User: The target is a MADF domain-containing protein from Spiruromorpha, possibly just one domain of it, with this sequence: MAVRNTYTERDERLMWEHVFERLQIGDEAAYKPKGLKLWEDFEATGRTNKTASSLATHFRKAMYDHIEEAKLSMEQQLYIANQLSLPLSKRQQKT

The starting binder is a nanobody: QVQLQESGGGLVQAGGSLRLSCAAAGRTSSILVMGWFRQAPGKEREFVGTMFSSSGSTYYADSVKGRFIISRDNAKNTVYLQMNSLKPEDTAVYYCAANGIEGTSGAPFRYWGQGTQVTVSS

Predicted complex (target, then binder):
Amino acid sequence: MAVRNTYTERDERLMWEHVFERLQIGDEAAYKPKGLKLWEDFEATGRTNKTASSLATHFRKAMYDHIEEAKLSMEQQLYIANQLSLPLSKRQQKT
Amino acid sequence: QVQLQESGGGLVQAGGSLRLSCAAAGRTSSILVMGWFRQAPGKEREFVGTMFSSSGSTYYADSVKGRFIISRDNAKNTVYLQMNSLKPEDTAVYYCAANGIEGTSGAPFRYWGQGTQVTVSS
């Protein structure tokens, strides 16, 4: 197994909370959460030791398409999904 | 479809307290989140804090944490902003804002009040 930059549930919760907070304030970077800018801002907060590049890659590959698995309240998930226009068809396929 | 009306603004001395109210009317059952923004002269509008309807969870800007408290009265569809330990830099027009569960994509907040002036004198 390759040694990799490990992401915990706490790391991912903080990343989703960052998206949530930045969407609420209307930060344009939060509408492009797979890009680098949002994660440069998160790195600058000092709440993580991970780099912006690592954060952006992890979010894009492991988190973006899995909001339903986020350790957030249903209200937070709905808010993010509505703001980012996440596809409803994935949710409809579960019913 | 939602109307928001702020009240409670005014002149207060530094170190004082003031409570703002935001009454929601119209299709209030669809409101997901209500909150507060502020705008000082010559500055961009700044997030203050929000409360989510179902959980009552609150979220605050760092500049107001520990001094401002958002609460609500569900019987009246009213959200409050208790502002304590006020500083001259809190002087601004305070706006109530809200979003619903449906039709909210593309904008951080869809519904806005007219604003209420808060002036903190030294």

Where does it sit?

Model: On a mostly helical patch, spanning the target's F20, Q24, I25 and G26 on one side and E75, Y79, N82 and Q83 on the other. All three CDRs and some framework take part. Every structure and binding outcome here is computed from a model of the complex, not measured. Numbering runs sequentially along each chain rather than by an antibody scheme. Mutations are always in the binder, and each variant is compared with the working design, the best so far.

User: In CDR3, G106 grazes the target's Y31, and F109 grazes Q24 and Y79. Tell me what G106L with F109N does to predicted affinity.

Model: Leaves it about unchanged, so neither is kept. L106 brushes the target's N82, and N109 has no steady partner. The pose shifts: framework F37 gains packing on the target's Q24 and I25, while I101 and P108 lose their backbone hydrogen bonds. These changes may cancel.

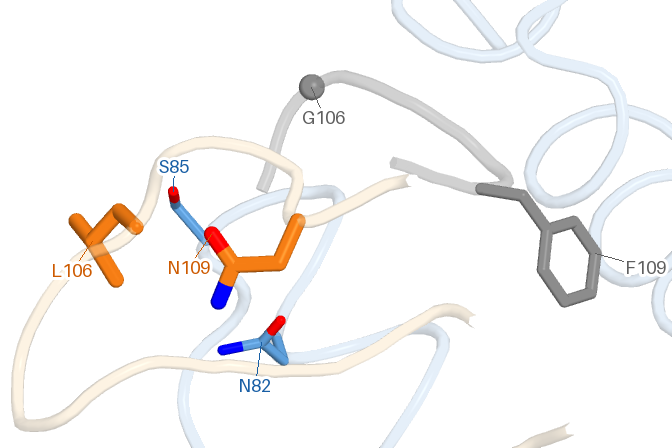
G106L and F109N near the target's N82 and S85, with the old binder overlaid on the new pose, old side chains gray, new ones orange and target residues blue. Here and below, any dashes link polar atoms that lie close in one sampled model; the discussion ignores those that don't recur across predictions.

User: In CDR2, F52 packs against the target's F20, E75 and Y79, and Y59 against F20. Consider F52H with Y59D. Does it raise, lower or preserve binding?

Model: Lowers it, by prediction, and no reliable pose emerges. Trading two aromatics for smaller, more polar groups probably weakens the hydrophobic cover over F20, though their effects can't be separated.

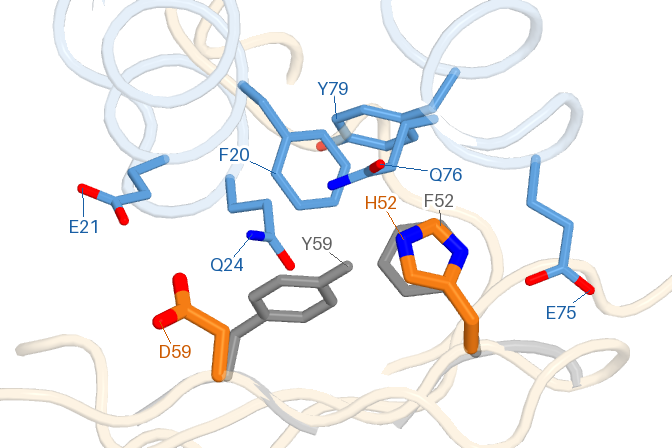
F52H and Y59D overlaid on the earlier pose, near the target's F20, E75 and Y79.

User: S53 in CDR2 only skims the target's E75. Label the S53K variant as gain, loss or neutral.

Model: Neutral, as modelled, and not kept. Lysine could in principle pair with the glutamate, but K53 finds no lasting contact.

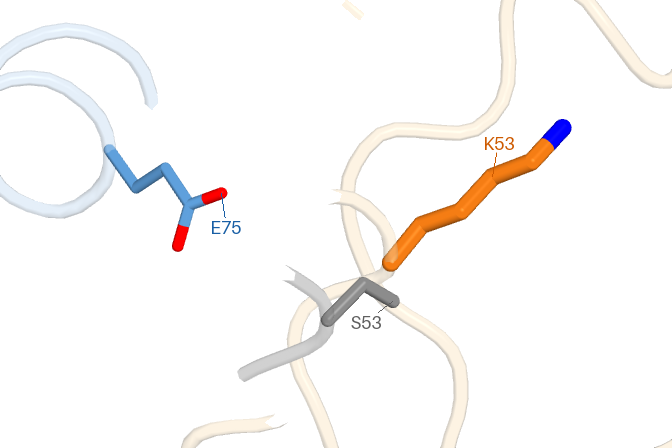
S53K beside the target's E75.

User: Neighboring S54 packs on the target's E75 and hydrogen-bonds to it through both backbone and side chain. What would you expect from S54H?

Model: Expect much weaker binding. The model can't place this variant confidently. Serine fits closely against the glutamate, and a ring probably crowds that turn.

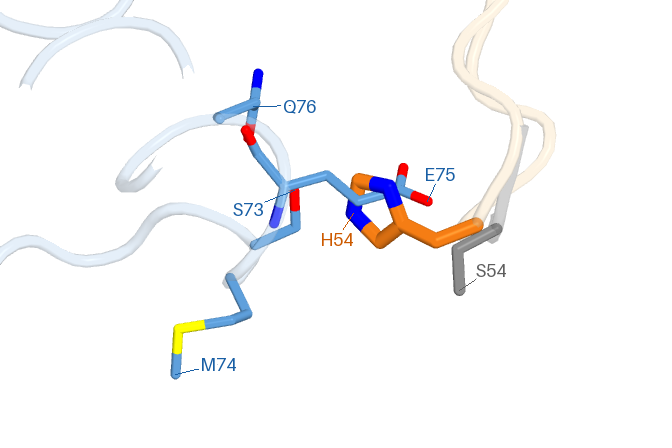
S54H overlaid on the earlier pose, near the target's M74, E75 and Q76.

User: L32 in CDR1 rests on the target's Y79. Tell me what L32I does together with S54Y, which replaces that E75-bonding serine.

Model: Lowers predicted affinity, leaving the pose uncertain. A second ring faring poorly at 54 suggests limited room, although isoleucine's branching at 32 may contribute.

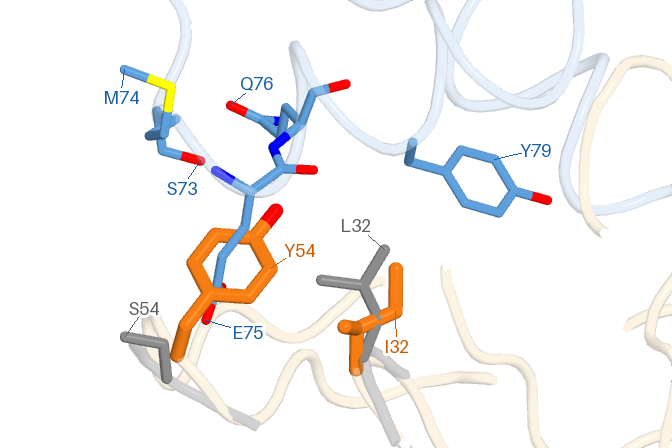
L32I and S54Y overlaid on the earlier pose, near the target's E75 and Y79.

User: I101 in CDR3 makes a backbone hydrogen bond to the target's N82. Consider I101Q with L32K, at the leucine on Y79. Does binding rise, fall or hold?

Model: It is predicted to fall sharply, with no dependable pose. Both mutations make a hydrophobic side chain polar, and a charge may sit badly against Y79, but neither is isolated.

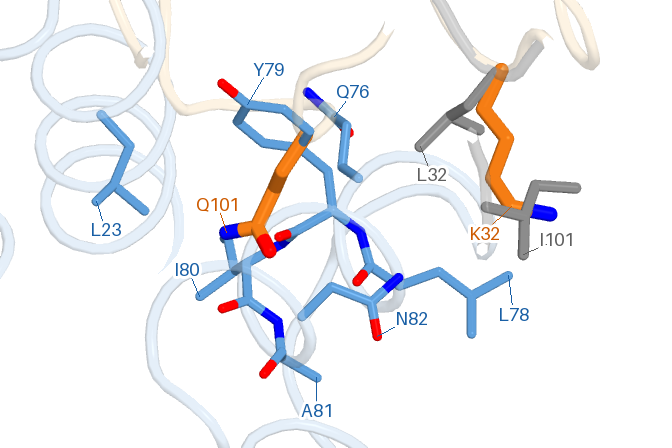
L32K and I101Q overlaid on the earlier pose, near the target's L78, Y79 and N82.

User: A107 in CDR3 bonds through its backbone to the target's Q83, and S53 grazes E75. Label S53G with A107S as gain, loss or neutral.

Model: A large predicted loss, with no convincing pose. Glycine may loosen the CDR2 turn, or serine may disturb CDR3. The contacts don't say which.

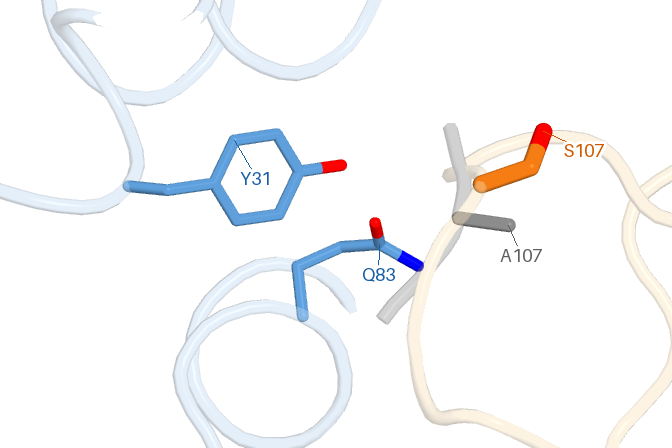
A107S overlaid on the earlier pose, near the target's Y31 and Q83.

User: What would you expect from Y59F alone, where the tyrosine lies on the target's F20?

Model: Expect stronger binding, probably, and this becomes the working design. F59 packs on the target's E21, Q24 and I25, while the binder's S105 gains a hydrogen bond to the target's S85. Without a hydroxyl to accommodate, the ring may settle more easily on this helix.

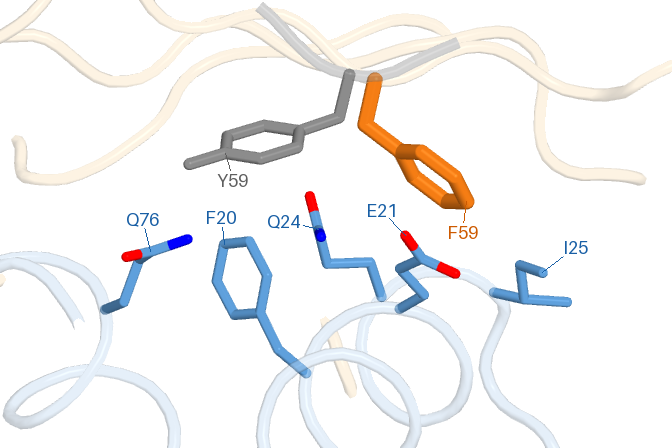
Y59F among the target's F20, E21, Q24 and I25.

User: With F59 on that helix and S53 still skimming the target's E75, tell me what S53W with F59Y does.

Model: Lowers predicted affinity, so F59 stays. Y59 returns to the target's F20, and W53 has no steady contact. Restoring the hydroxyl plausibly undoes the previous gain, so this says little about tryptophan.

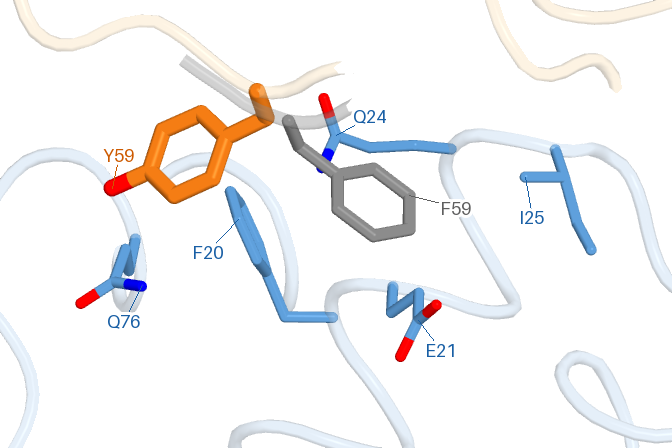
F59Y near the target's F20, E21, Q24 and I25.

User: V33 in CDR1 packs on the target's Y79, and A107 has its backbone bond to Q83. Consider V33I with A107R. Do they raise, lower or preserve binding?

Model: Raise it, in the model, and both join the working design. Each keeps its contact. Elsewhere, F52 adds packing on the target's Q76, P108 adds Q24, and N99 hydrogen-bonds to Q83. Isoleucine's extra carbon may fill space beside Y79, or arginine may reseat CDR3, so neither gets sole credit.

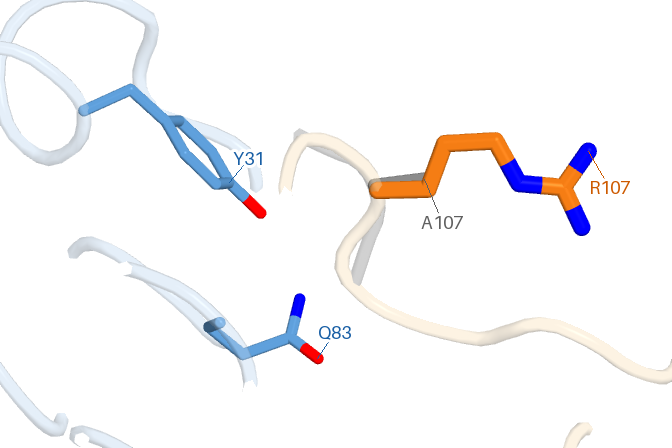
A107R near the target's Y31 and Q83.

User: In CDR3, I101 holds the target's N82 by its backbone, while R110 has no regular partner. Label I101Y with R110T as gain, loss or neutral.

Model: Neutral by prediction, and neither is carried forward. Y101 keeps the backbone bond and adds packing on the target's L78, while T110 stays unengaged. N99 loses its bond to Q83, but S105 gains one to that residue's backbone, perhaps an even trade.

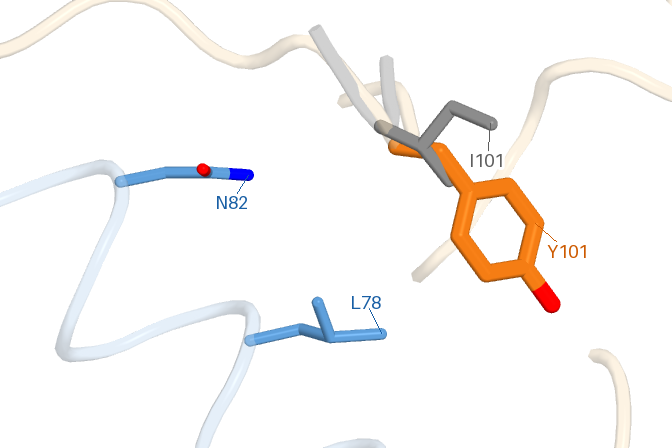
I101Y beside the target's L78 and N82.

User: What would you expect from R110T alone, changing just that unpartnered arginine?

Model: Expect weaker binding, likely. T110 makes no steady contact either, yet N99 again loses the target's Q83. Arginine may support the loop indirectly. The comparison also suggests that Y101 offsets this cost in the previous variant.

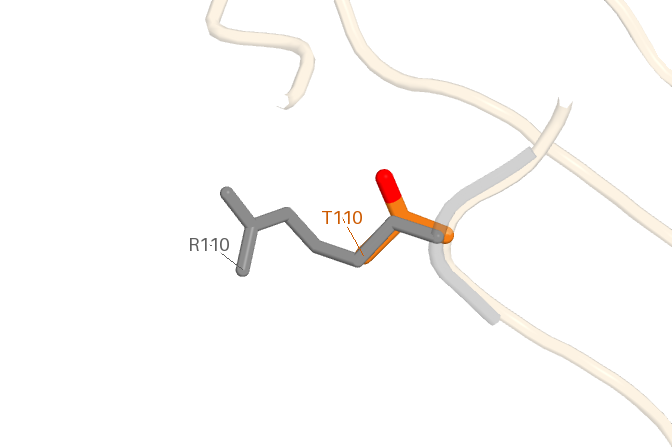
R110T, with no target residue close enough to draw.

User: T104 in CDR3 lightly touches the target's N82 and Q83. Tell me what T104G does with I101E, at the position whose backbone bonds to N82.

Model: Lowers predicted affinity greatly. E101 keeps that bond and G104 adds a backbone-to-backbone one with N82, though N99 loses Q83. An acid near the target's hydrophobic L78 or a floppier loop could be responsible. Keeping backbone bonds evidently isn't enough.

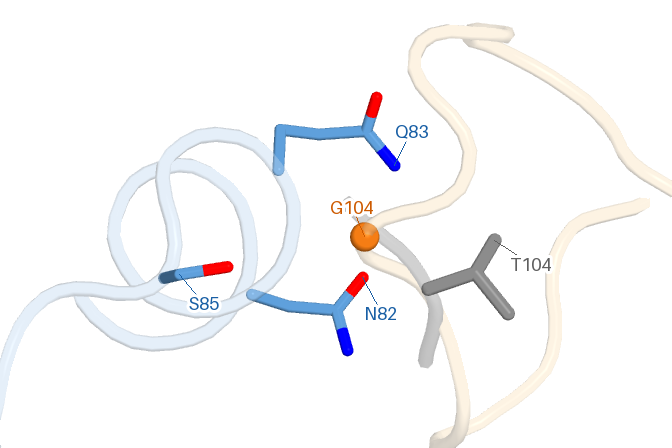
T104G near the target's N82, Q83 and S85.

User: N99 in CDR3 hydrogen-bonds to the target's Q83. Consider N99Q. Does it raise, lower or preserve binding?

Model: Preserves it, as computed, so the working design stands. The longer Q99 packs on the target's Y79 instead, and F59 shifts from E21 to F20. The new packing may roughly repay the lost bond.

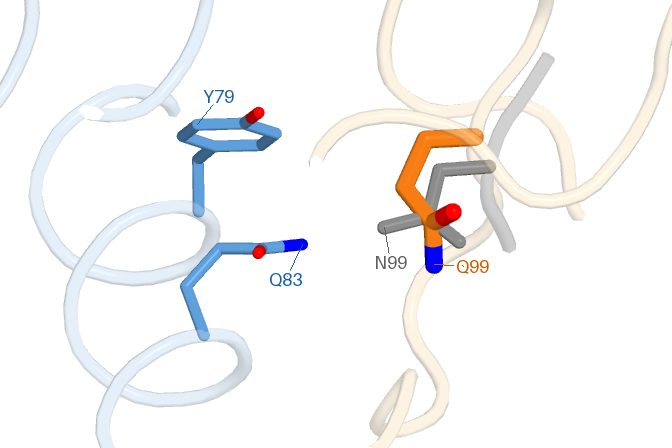
N99Q near the target's Y79 and Q83.

User: Now pair N99Q, at that Q83-bonding asparagine, with S53W, at the serine grazing the target's E75. Gain, loss or neutral?

Model: A predicted gain, and both enter the working design. Q99 again packs on the target's Y79, while W53 only brushes E75. Since N99Q alone is neutral, tryptophan appears to make the difference in this background, although its contacts don't explain how.

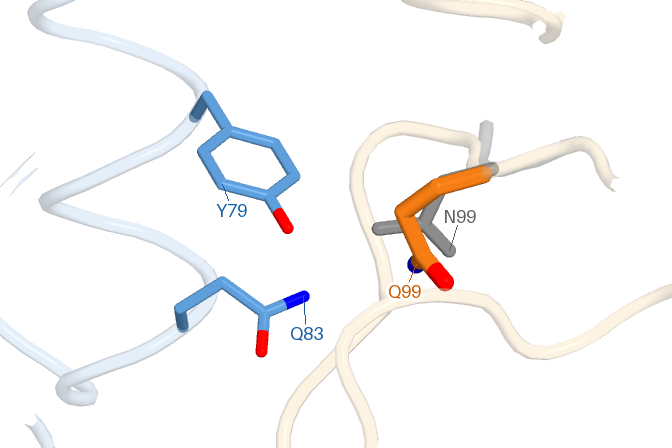
N99Q in this variant, beside the target's Y79 and Q83.

User: F52 now packs on the target's F20, E75, Q76 and Y79, and R110 still lacks a steady partner. What would you expect from F52I with R110T?

Model: Expect far weaker binding. I52 keeps only the target's F20 and Q76, and T110 remains unengaged. S55 loses its bonds to E75, though S54 picks one up. Isoleucine probably can't span the space the ring fills, but R110T carries a predicted cost of its own.

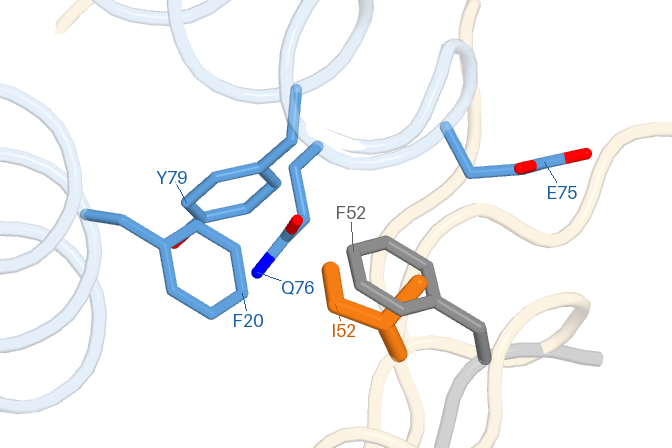
F52I among the target's F20, E75, Q76 and Y79.

User: L32 now lies against the target's E75, L78 and Y79. Tell me what L32R does with F52W, at the phenylalanine between F20 and Y79.

Model: Lowers predicted affinity sharply, and no trustworthy pose remains. Arginine brings charge to a largely hydrophobic contact, and tryptophan may overfill its space. Either could be the cause.

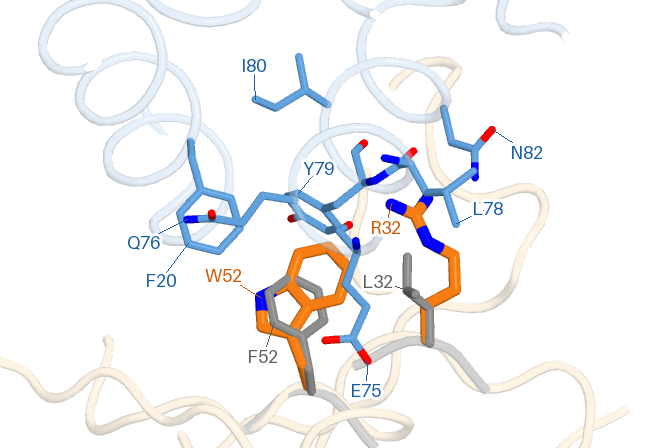
L32R and F52W overlaid on the earlier pose, near the target's F20, E75, L78 and Y79.

User: Which design comes out best?

Model: The one carrying V33I, S53W, Y59F, N99Q and A107R. It is predicted to bind far better than the start, with moderate confidence in the modelled interface. Its sequence is: QVQLQESGGGLVQAGGSLRLSCAAAGRTSSILIMGWFRQAPGKEREFVGTMFWSSGSTFYADSVKGRFIISRDNAKNTVYLQMNSLKPEDTAVYYCAAQGIEGTSGRPFRYWGQGTQVTVSS

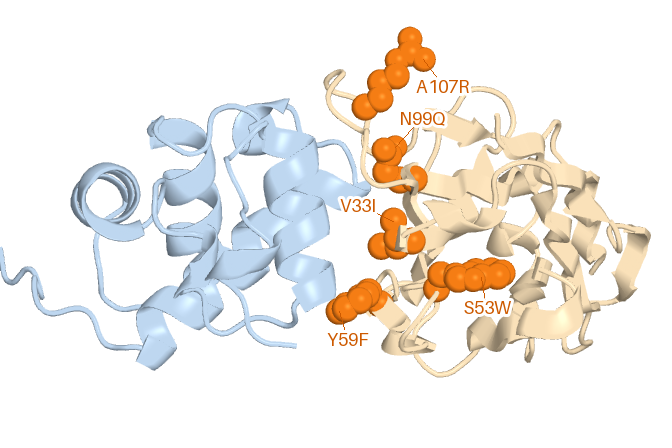
The final complex, with the target pale blue, the binder pale orange and side chains that differ from the start as orange spheres.

User: What does this target want from a binder?

Model: The predictions favor close, mostly hydrophobic packing around the target's Y79 and F20. The binder's L32, I33, F52 and Q99 surround Y79, while F52 and F59 cover F20, with phenylalanine preferred to tyrosine at 59. Framework F47 packs on the target's Q24 and I25.

Hydrogen bonds frame that core: T50 to the target's Q24, S55 to E75, and the backbones of I101, R107 and P108 to N82, Y31 and Y79, respectively. The predictions also favor a small serine at 54, tryptophan at 53 alongside Q99, and arginine at 110 despite its lack of steady contact. Position 101 appears to tolerate an aromatic ring.

The clearest things to avoid are histidine at 54 and threonine at 110. On evidence from paired mutations only, the predictions also discourage tyrosine at 54, charge at 32 or 59, replacing F52, glutamine or glutamate at 101, and glycine at 53 or 104.